The target is large ribosomal subunit protein uL18.

Target sequence: MSKSKNAKRLTRKPRIRKKVSGTEARPRLVVFRSNQHLYAQLVDDVNGVTLASSSTQVLAKEGESLKANKESAAKVGKDIAAKALENKIETVVFDRNGYIYHGKIKSLADGAREGGLKF

Starting minibinder: QEKLLLSDEELDHFERALYQAMREVEQGELEGEDAGDPEANLRAYREGLRRIRRQRALKRAAQ

Co-folded model of the target and the binder:
Amino acid sequence: MSKSKNAKRLTRKPRIRKKVSGTEARPRLVVFRSNQHLYAQLVDDVNGVTLASSSTQVLAKEGESLKANKESAAKVGKDIAAKALENKIETVVFDRNGYIYHGKIKSLADGAREGGLKF
Amino acid sequence: QEKLLLSDEELDHFERALYQAMREVEQGELEGEDAGDPEANLRAYREGLRRIRRQRALKRAAQ
Repeated sequence: MSKSKNAKRLTRKPRIRKKVSGTEARPRLVVFRSNQHLYAQLVDDVNGVTLASSSTQVLAKEGESLKANKESAAKVGKDIAAKALENKIETVVFDRNGYIYHGKIKSLADGAREGGLKF
Repeated sequence: QEKLLLSDEELDHFERALYQAMREVEQGELEGEDAGDPEANLRAYREGLRRIRRQRALKRAAQ
């Protein structure tokens, strides 16, 4: 009835408890934030490369700063979606990166969906 | 593949932002409804730093 505990224990990988992984065709949309900044990246975990990125710093106009809030999060989401579609990437795997799916994180995801990404 | 690398300036900015975020989490100062689990956040920040180091190494190897 129950599976062998020894077999399960022997297959445990020391480094990886990662549940979300991206590919070139369906990259991982990962978010980093601080109190002042938001970053979004499309990551191909198979090849270990970043396919595209956006941030409040990238979107800031010259001589201005863009605060990290729900509105700028939506803009970052739309920007990363535009870059993805430019590269013929239509689907992603969203990685909330240890954040709660709420606030700025949710706003970024909503912006990405509005921009055309499916996830 | 060549369109995937960030400039040295972008890598520097991202690196500084990651260190700032790590300080905020370690000092209990990361705010907002979405802050989440400090341990998971720190792991993600370290992953980001590892990718920065990898991209810099790839750029040097391409020179």

All structures and binding effects described here come from computational prediction, not laboratory measurement.

## Variant 1: R16E and G32D

Compared with the starting binder, the variant carrying R16E and G32D shows essentially no change in predicted affinity. Position 16, in the first helix, has no lasting target contact with either side chain. In the loop between the helices, D32 adds salt bridges to target R33 and K104, while binder E31 loses a backbone hydrogen bond to target N35. The starting binder remains the working design.

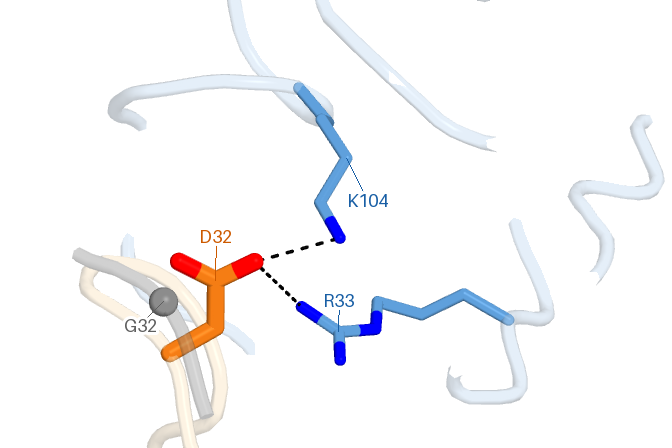
G32D beside target R33 and K104, with the old residue in gray, the new in orange and target residues in blue. Each close-up shows one of several predicted models, with close polar atoms joined by dashes; the text goes by what most predictions agree on, which may be fewer bonds.

## Variant 2: L5P and L30Q

Predicted affinity following L5P and L30Q turns out higher. Position 5 has no stable contact before or after. Loop residue L30 rests against target R33 and S34, whereas Q30 only grazes R33, N35 and Y99. Meanwhile, binder N41 gains hydrogen bonds to the target backbone at G98 and Y99, which may explain the improvement. Neither swap can be credited alone, and both enter the working design.

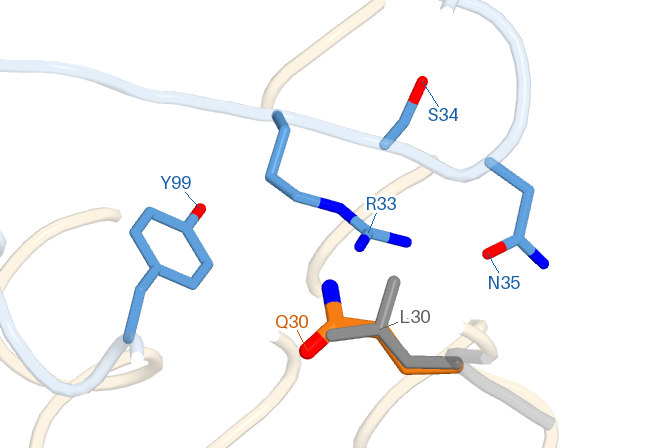
L30Q with target R33, S34, N35 and Y99.

## Variant 3: E31K

The E31K variant's affinity is estimated to be close to that of the working design. This loop position hydrogen-bonds to target R33 and N35 through its backbone, which probably explains why it tolerates a charge reversal. Lysine adds contact with N35 but is not kept.

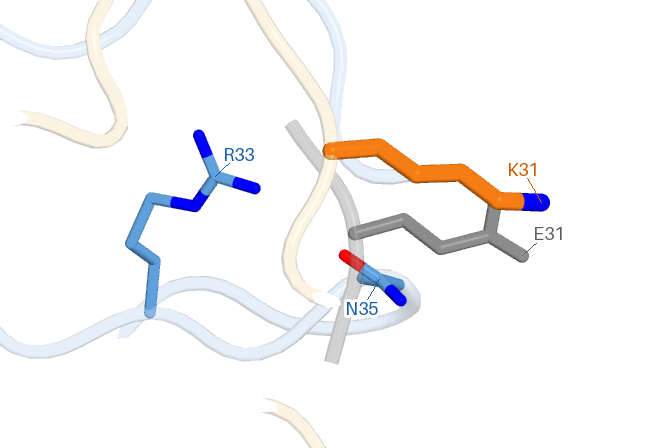
E31K with target R33 and N35.

## Variant 4: K3E

Relative to the working design, the binder carrying K3E shows no real change in modelled affinity. K3, near the binder's N-terminus, merely brushes target E24 and L51, and glutamate finds no regular partner. There seems little to lose here, and K3 stays.

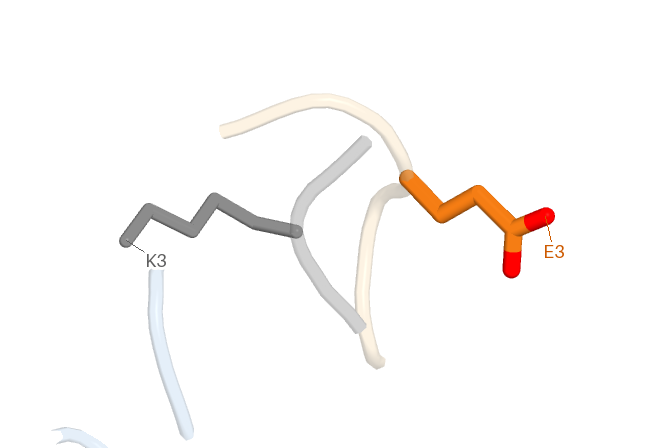
K3E, with the old binder overlaid on the new pose and no target residue near enough to draw.

## Variant 5: D37I and E47Q

Computed affinity after D37I and E47Q comes out lower. Loop position 37 keeps its backbone hydrogen bond to target G98, but binder N41 loses its hold on that glycine. In the second helix, Q47 gives up a salt bridge to target R28, while also removing a negative charge near target D45. Either swap could be responsible, and both are dropped.

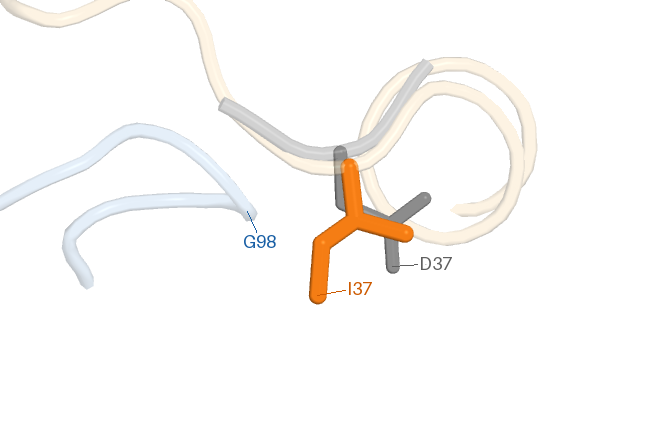
D37I beside target G98.

## Variant 6: E31Q

The E31Q variant is predicted to bind about as well as the working design. Like lysine, glutamine preserves the backbone bonds to target R33 and N35 and leans against N35. Acidic, basic and neutral side chains all appear acceptable, and E31 remains.

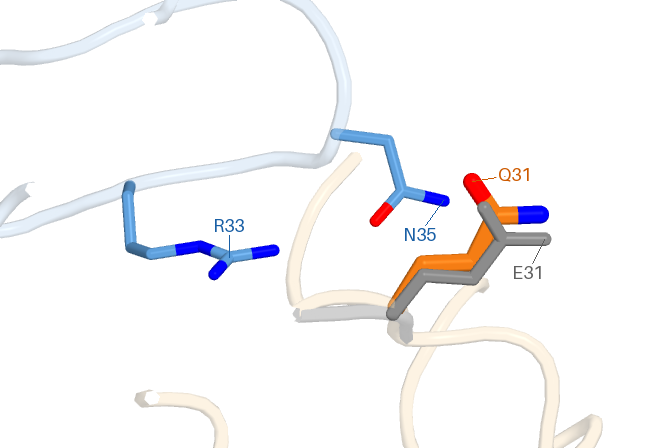
E31Q with target R33 and N35.

## Variant 7: R51Y

Against the working design, the binder carrying R51Y shows about the same predicted affinity. R51, in the second helix, hydrogen-bonds to target Q41 and T50 but lies near the positive R28. Tyrosine keeps contact with target V43, meets G48 and hydrogen-bonds to D45 instead. The gains and losses may cancel, and the swap is not adopted.

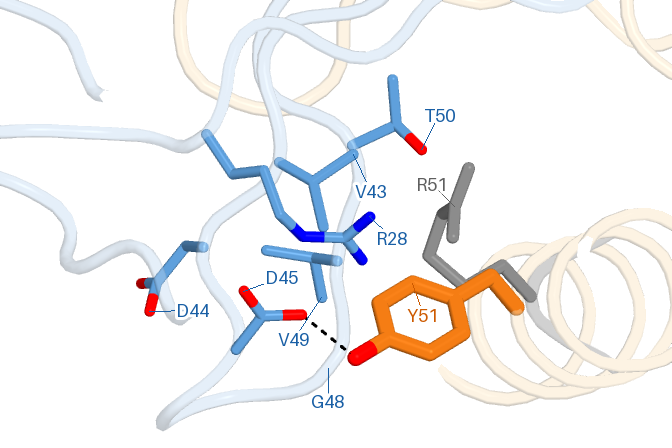
R51Y amid target residues including R28, V43, D45, G48 and T50.

## Variant 8: A17G

Modelled affinity following A17G turns out higher. A17, in the first helix, sits against target Y39, while glycine only skims S34 and Y39. The contacts do not explain the gain, and glycine usually destabilizes helices, though removing the methyl group might ease a tight fit. A17G joins the working design.

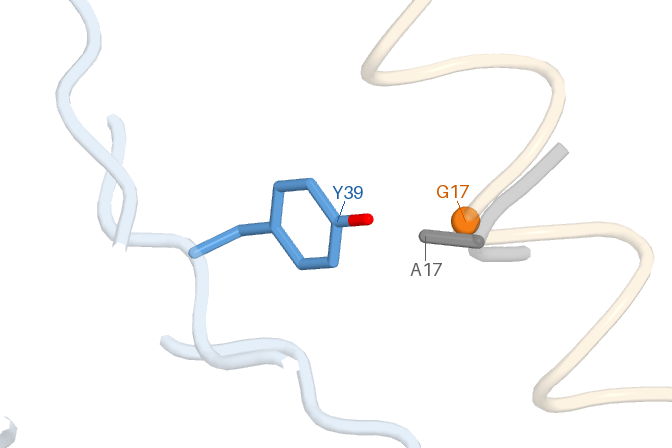
A17G beside target Y39.

## Variant 9: Q20L and D34M

With Q20L and D34M, affinity is estimated to be far lower than that of the working design. Loop residue D34 forms a salt bridge with target R33 and hydrogen-bonds to the backbone of I100, K104 and I105. Methionine loses all these bonds and simply lies against R33 and Y99. In the first helix, Q20L also removes contact with target S34. Losing aspartate's polar network is the likelier cause, though it is not isolated. Neither swap is kept.

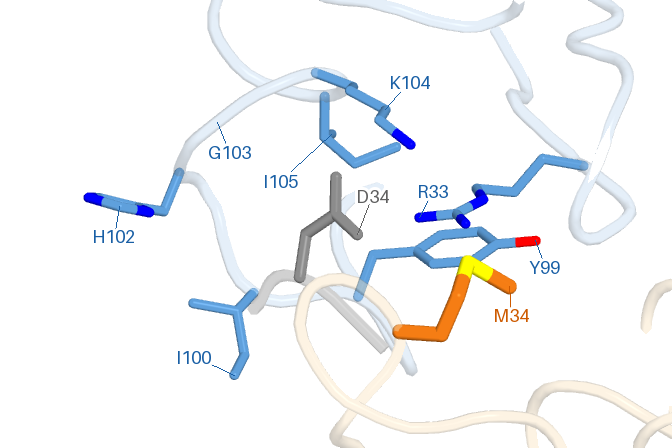
D34M with target residues including R33, Y99, I100, K104 and I105.

## Variant 10: Y45Q

Compared with the working design, the binder carrying Y45Q shows a loss of predicted affinity. Y45, in the second helix, nestles against target F32 and Y99 and hydrogen-bonds to Y99. Glutamine still reaches F32 and bonds to target Q41 and N97, but the binder shifts and its N41 loses its bonds to target G98 and Y99. The aromatic ring may help seat the helix, and Y45 stays.

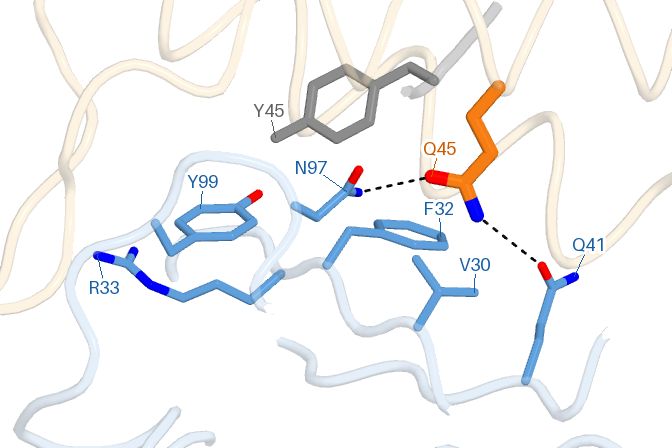
Y45Q with target residues including F32, Q41, N97 and Y99.

## Variant 11: A35P and N41Q

Expected affinity after A35P and N41Q is lower. In the second helix, the longer Q41 keeps the hydrogen bond to target G98 but loses the one to Y99. Position 35 makes only glancing contact either way, yet its loop neighbors suffer: E33 loses its bond to target H102, and D34 those to I100 and K104. Proline may distort the loop, although the two effects cannot be separated. Both swaps are discarded.

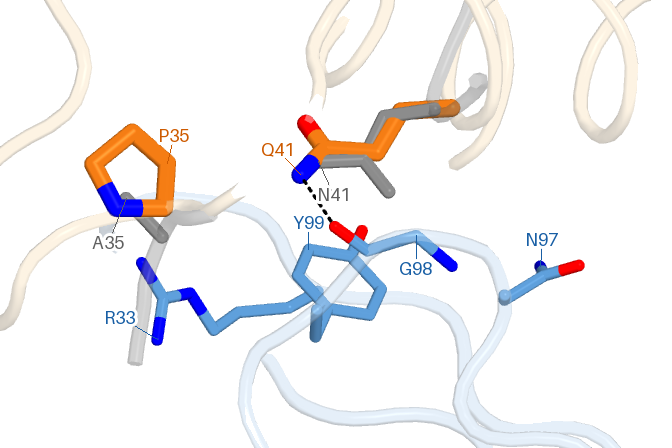
N41Q and A35P with target R33, N97, G98 and Y99.

## Variant 12: F14I

The F14I variant's affinity is estimated to be far higher than that of the working design. From the first helix, isoleucine retains phenylalanine's contacts with target F32 and Q41 and trades Y39 for S53. Binder L6 now meets target A52, while binder H13 and Q30 gain hydrogen bonds to target S55 and the R33 backbone, respectively. The smaller hydrophobic side chain plausibly lets the helix settle better. F14I is carried forward.

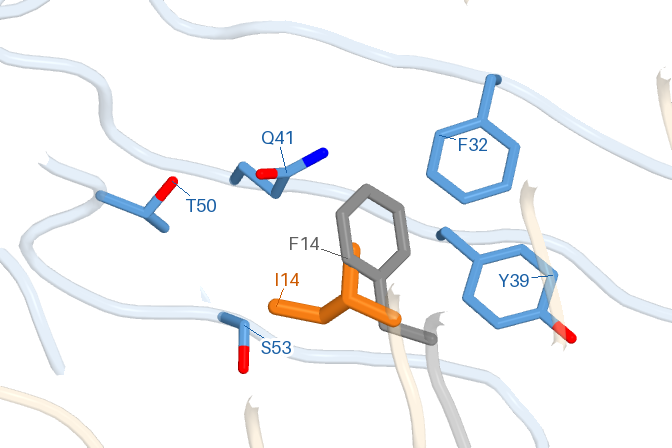
F14I with target F32, Y39, Q41, T50 and S53.

## Variant 13: G36F and R43S

Relative to the working design, the binder carrying G36F and R43S shows a large loss of computed affinity. Position 43, in the second helix, has no persistent contact in either form. In the loop, F36 presses on target Y99 and I100, which glycine only brushed. However, binder D34 loses its bond to target I105, and binder I14 parts from target F32 and Q41. The added bulk may unseat the binder, though R43S could contribute. Neither is retained.

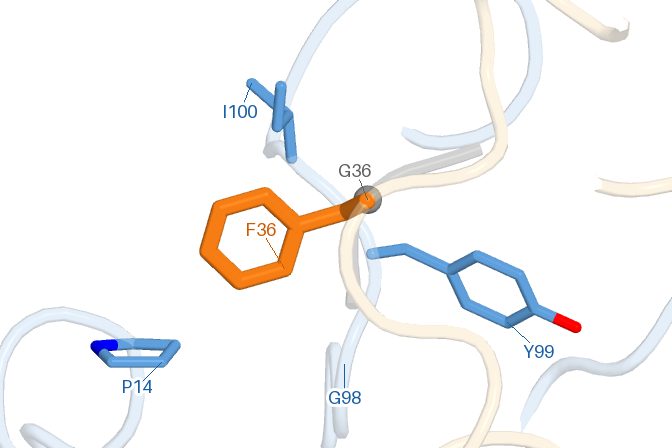
G36F with target P14, G98, Y99 and I100.

## Variant 14: G17F

Predicted affinity following G17F turns out far lower. Glycine hardly reaches the target, whereas phenylalanine contacts its F32, R33, S34, H37 and Y39. In exchange, binder H13 loses target Y39 and S55, and binder I14 loses F32. Together with A17G, this suggests that the helix needs to approach closely here and a large ring acts as a wedge. G17 stays.

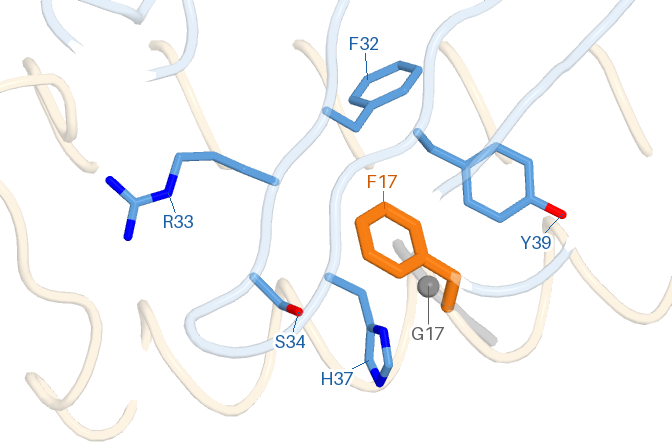
G17F with target F32, R33, S34, H37 and Y39.

## Variant 15: P5T and D34S

With P5T and D34S, affinity is estimated to be below that of the working design. T5 lacks the contact that proline now makes with target L51. S34 keeps the backbone bond to target I100 but loses the R33 salt bridge and the bonds to K104 and I105. As with methionine, this points to a need for the carboxylate, although a second swap again clouds the inference. Both are dropped.

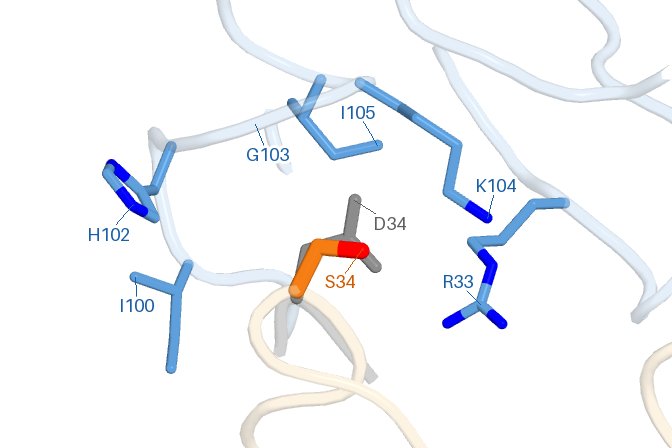
D34S with target residues including R33, I100, K104 and I105.

## Variant 16: D37T

Against the working design, the binder carrying D37T shows a loss of modelled affinity. Threonine preserves the backbone hydrogen bond to target G98 but no longer fits snugly against it. Like the isoleucine tried earlier, it is uncharged and branches next to the backbone, and either feature may suit this loop poorly. D37 remains.

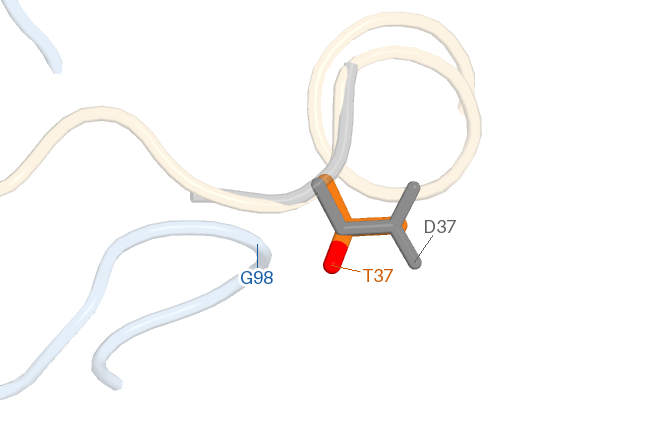
D37T beside target G98.

## The resulting design

The best design overall carries L5P, F14I, A17G and L30Q, and is predicted to bind far better than the starting binder.

Final sequence: QEKLPLSDEELDHIERGLYQAMREVEQGEQEGEDAGDPEANLRAYREGLRRIRRQRALKRAAQ

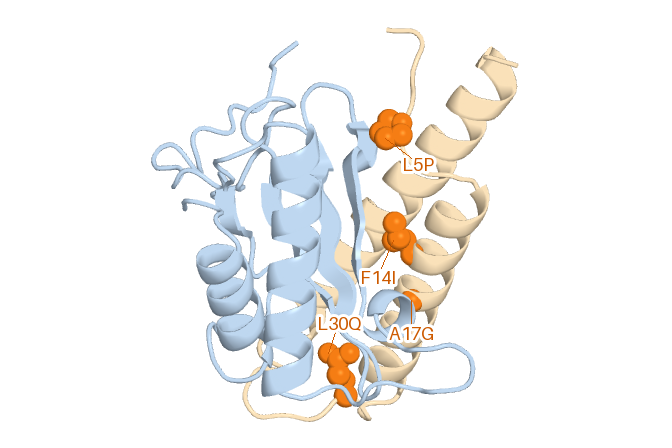
The final complex, with the target pale blue, the binder pale orange and side chains that differ from the start as orange spheres.

## What this target wants

On the binder's first helix, the predictions favor compact residues: isoleucine at 14, against target F32, Q41 and S53, and glycine at 17, facing Y39. They also favor P5 and Q30, introduced only as a pair.

In the central loop, they favor aspartate at 34, engaging target R33 and the K104 and I105 backbone, and aspartate at 37, beside G98. On the second helix, they favor tyrosine at 45, against target F32 and Y99, and probably the short amide of N41, bonded to the G98 and Y99 backbone. Binder positions 3, 16, 31, 32 and 51 tolerate the swaps tried.

The predictions argue against bulk at 17 and, less certainly, bulk at 36, proline at 35 and beta-branched residues at 37. Extra contacts at one position do not ensure higher predicted affinity, especially when established contacts elsewhere are lost.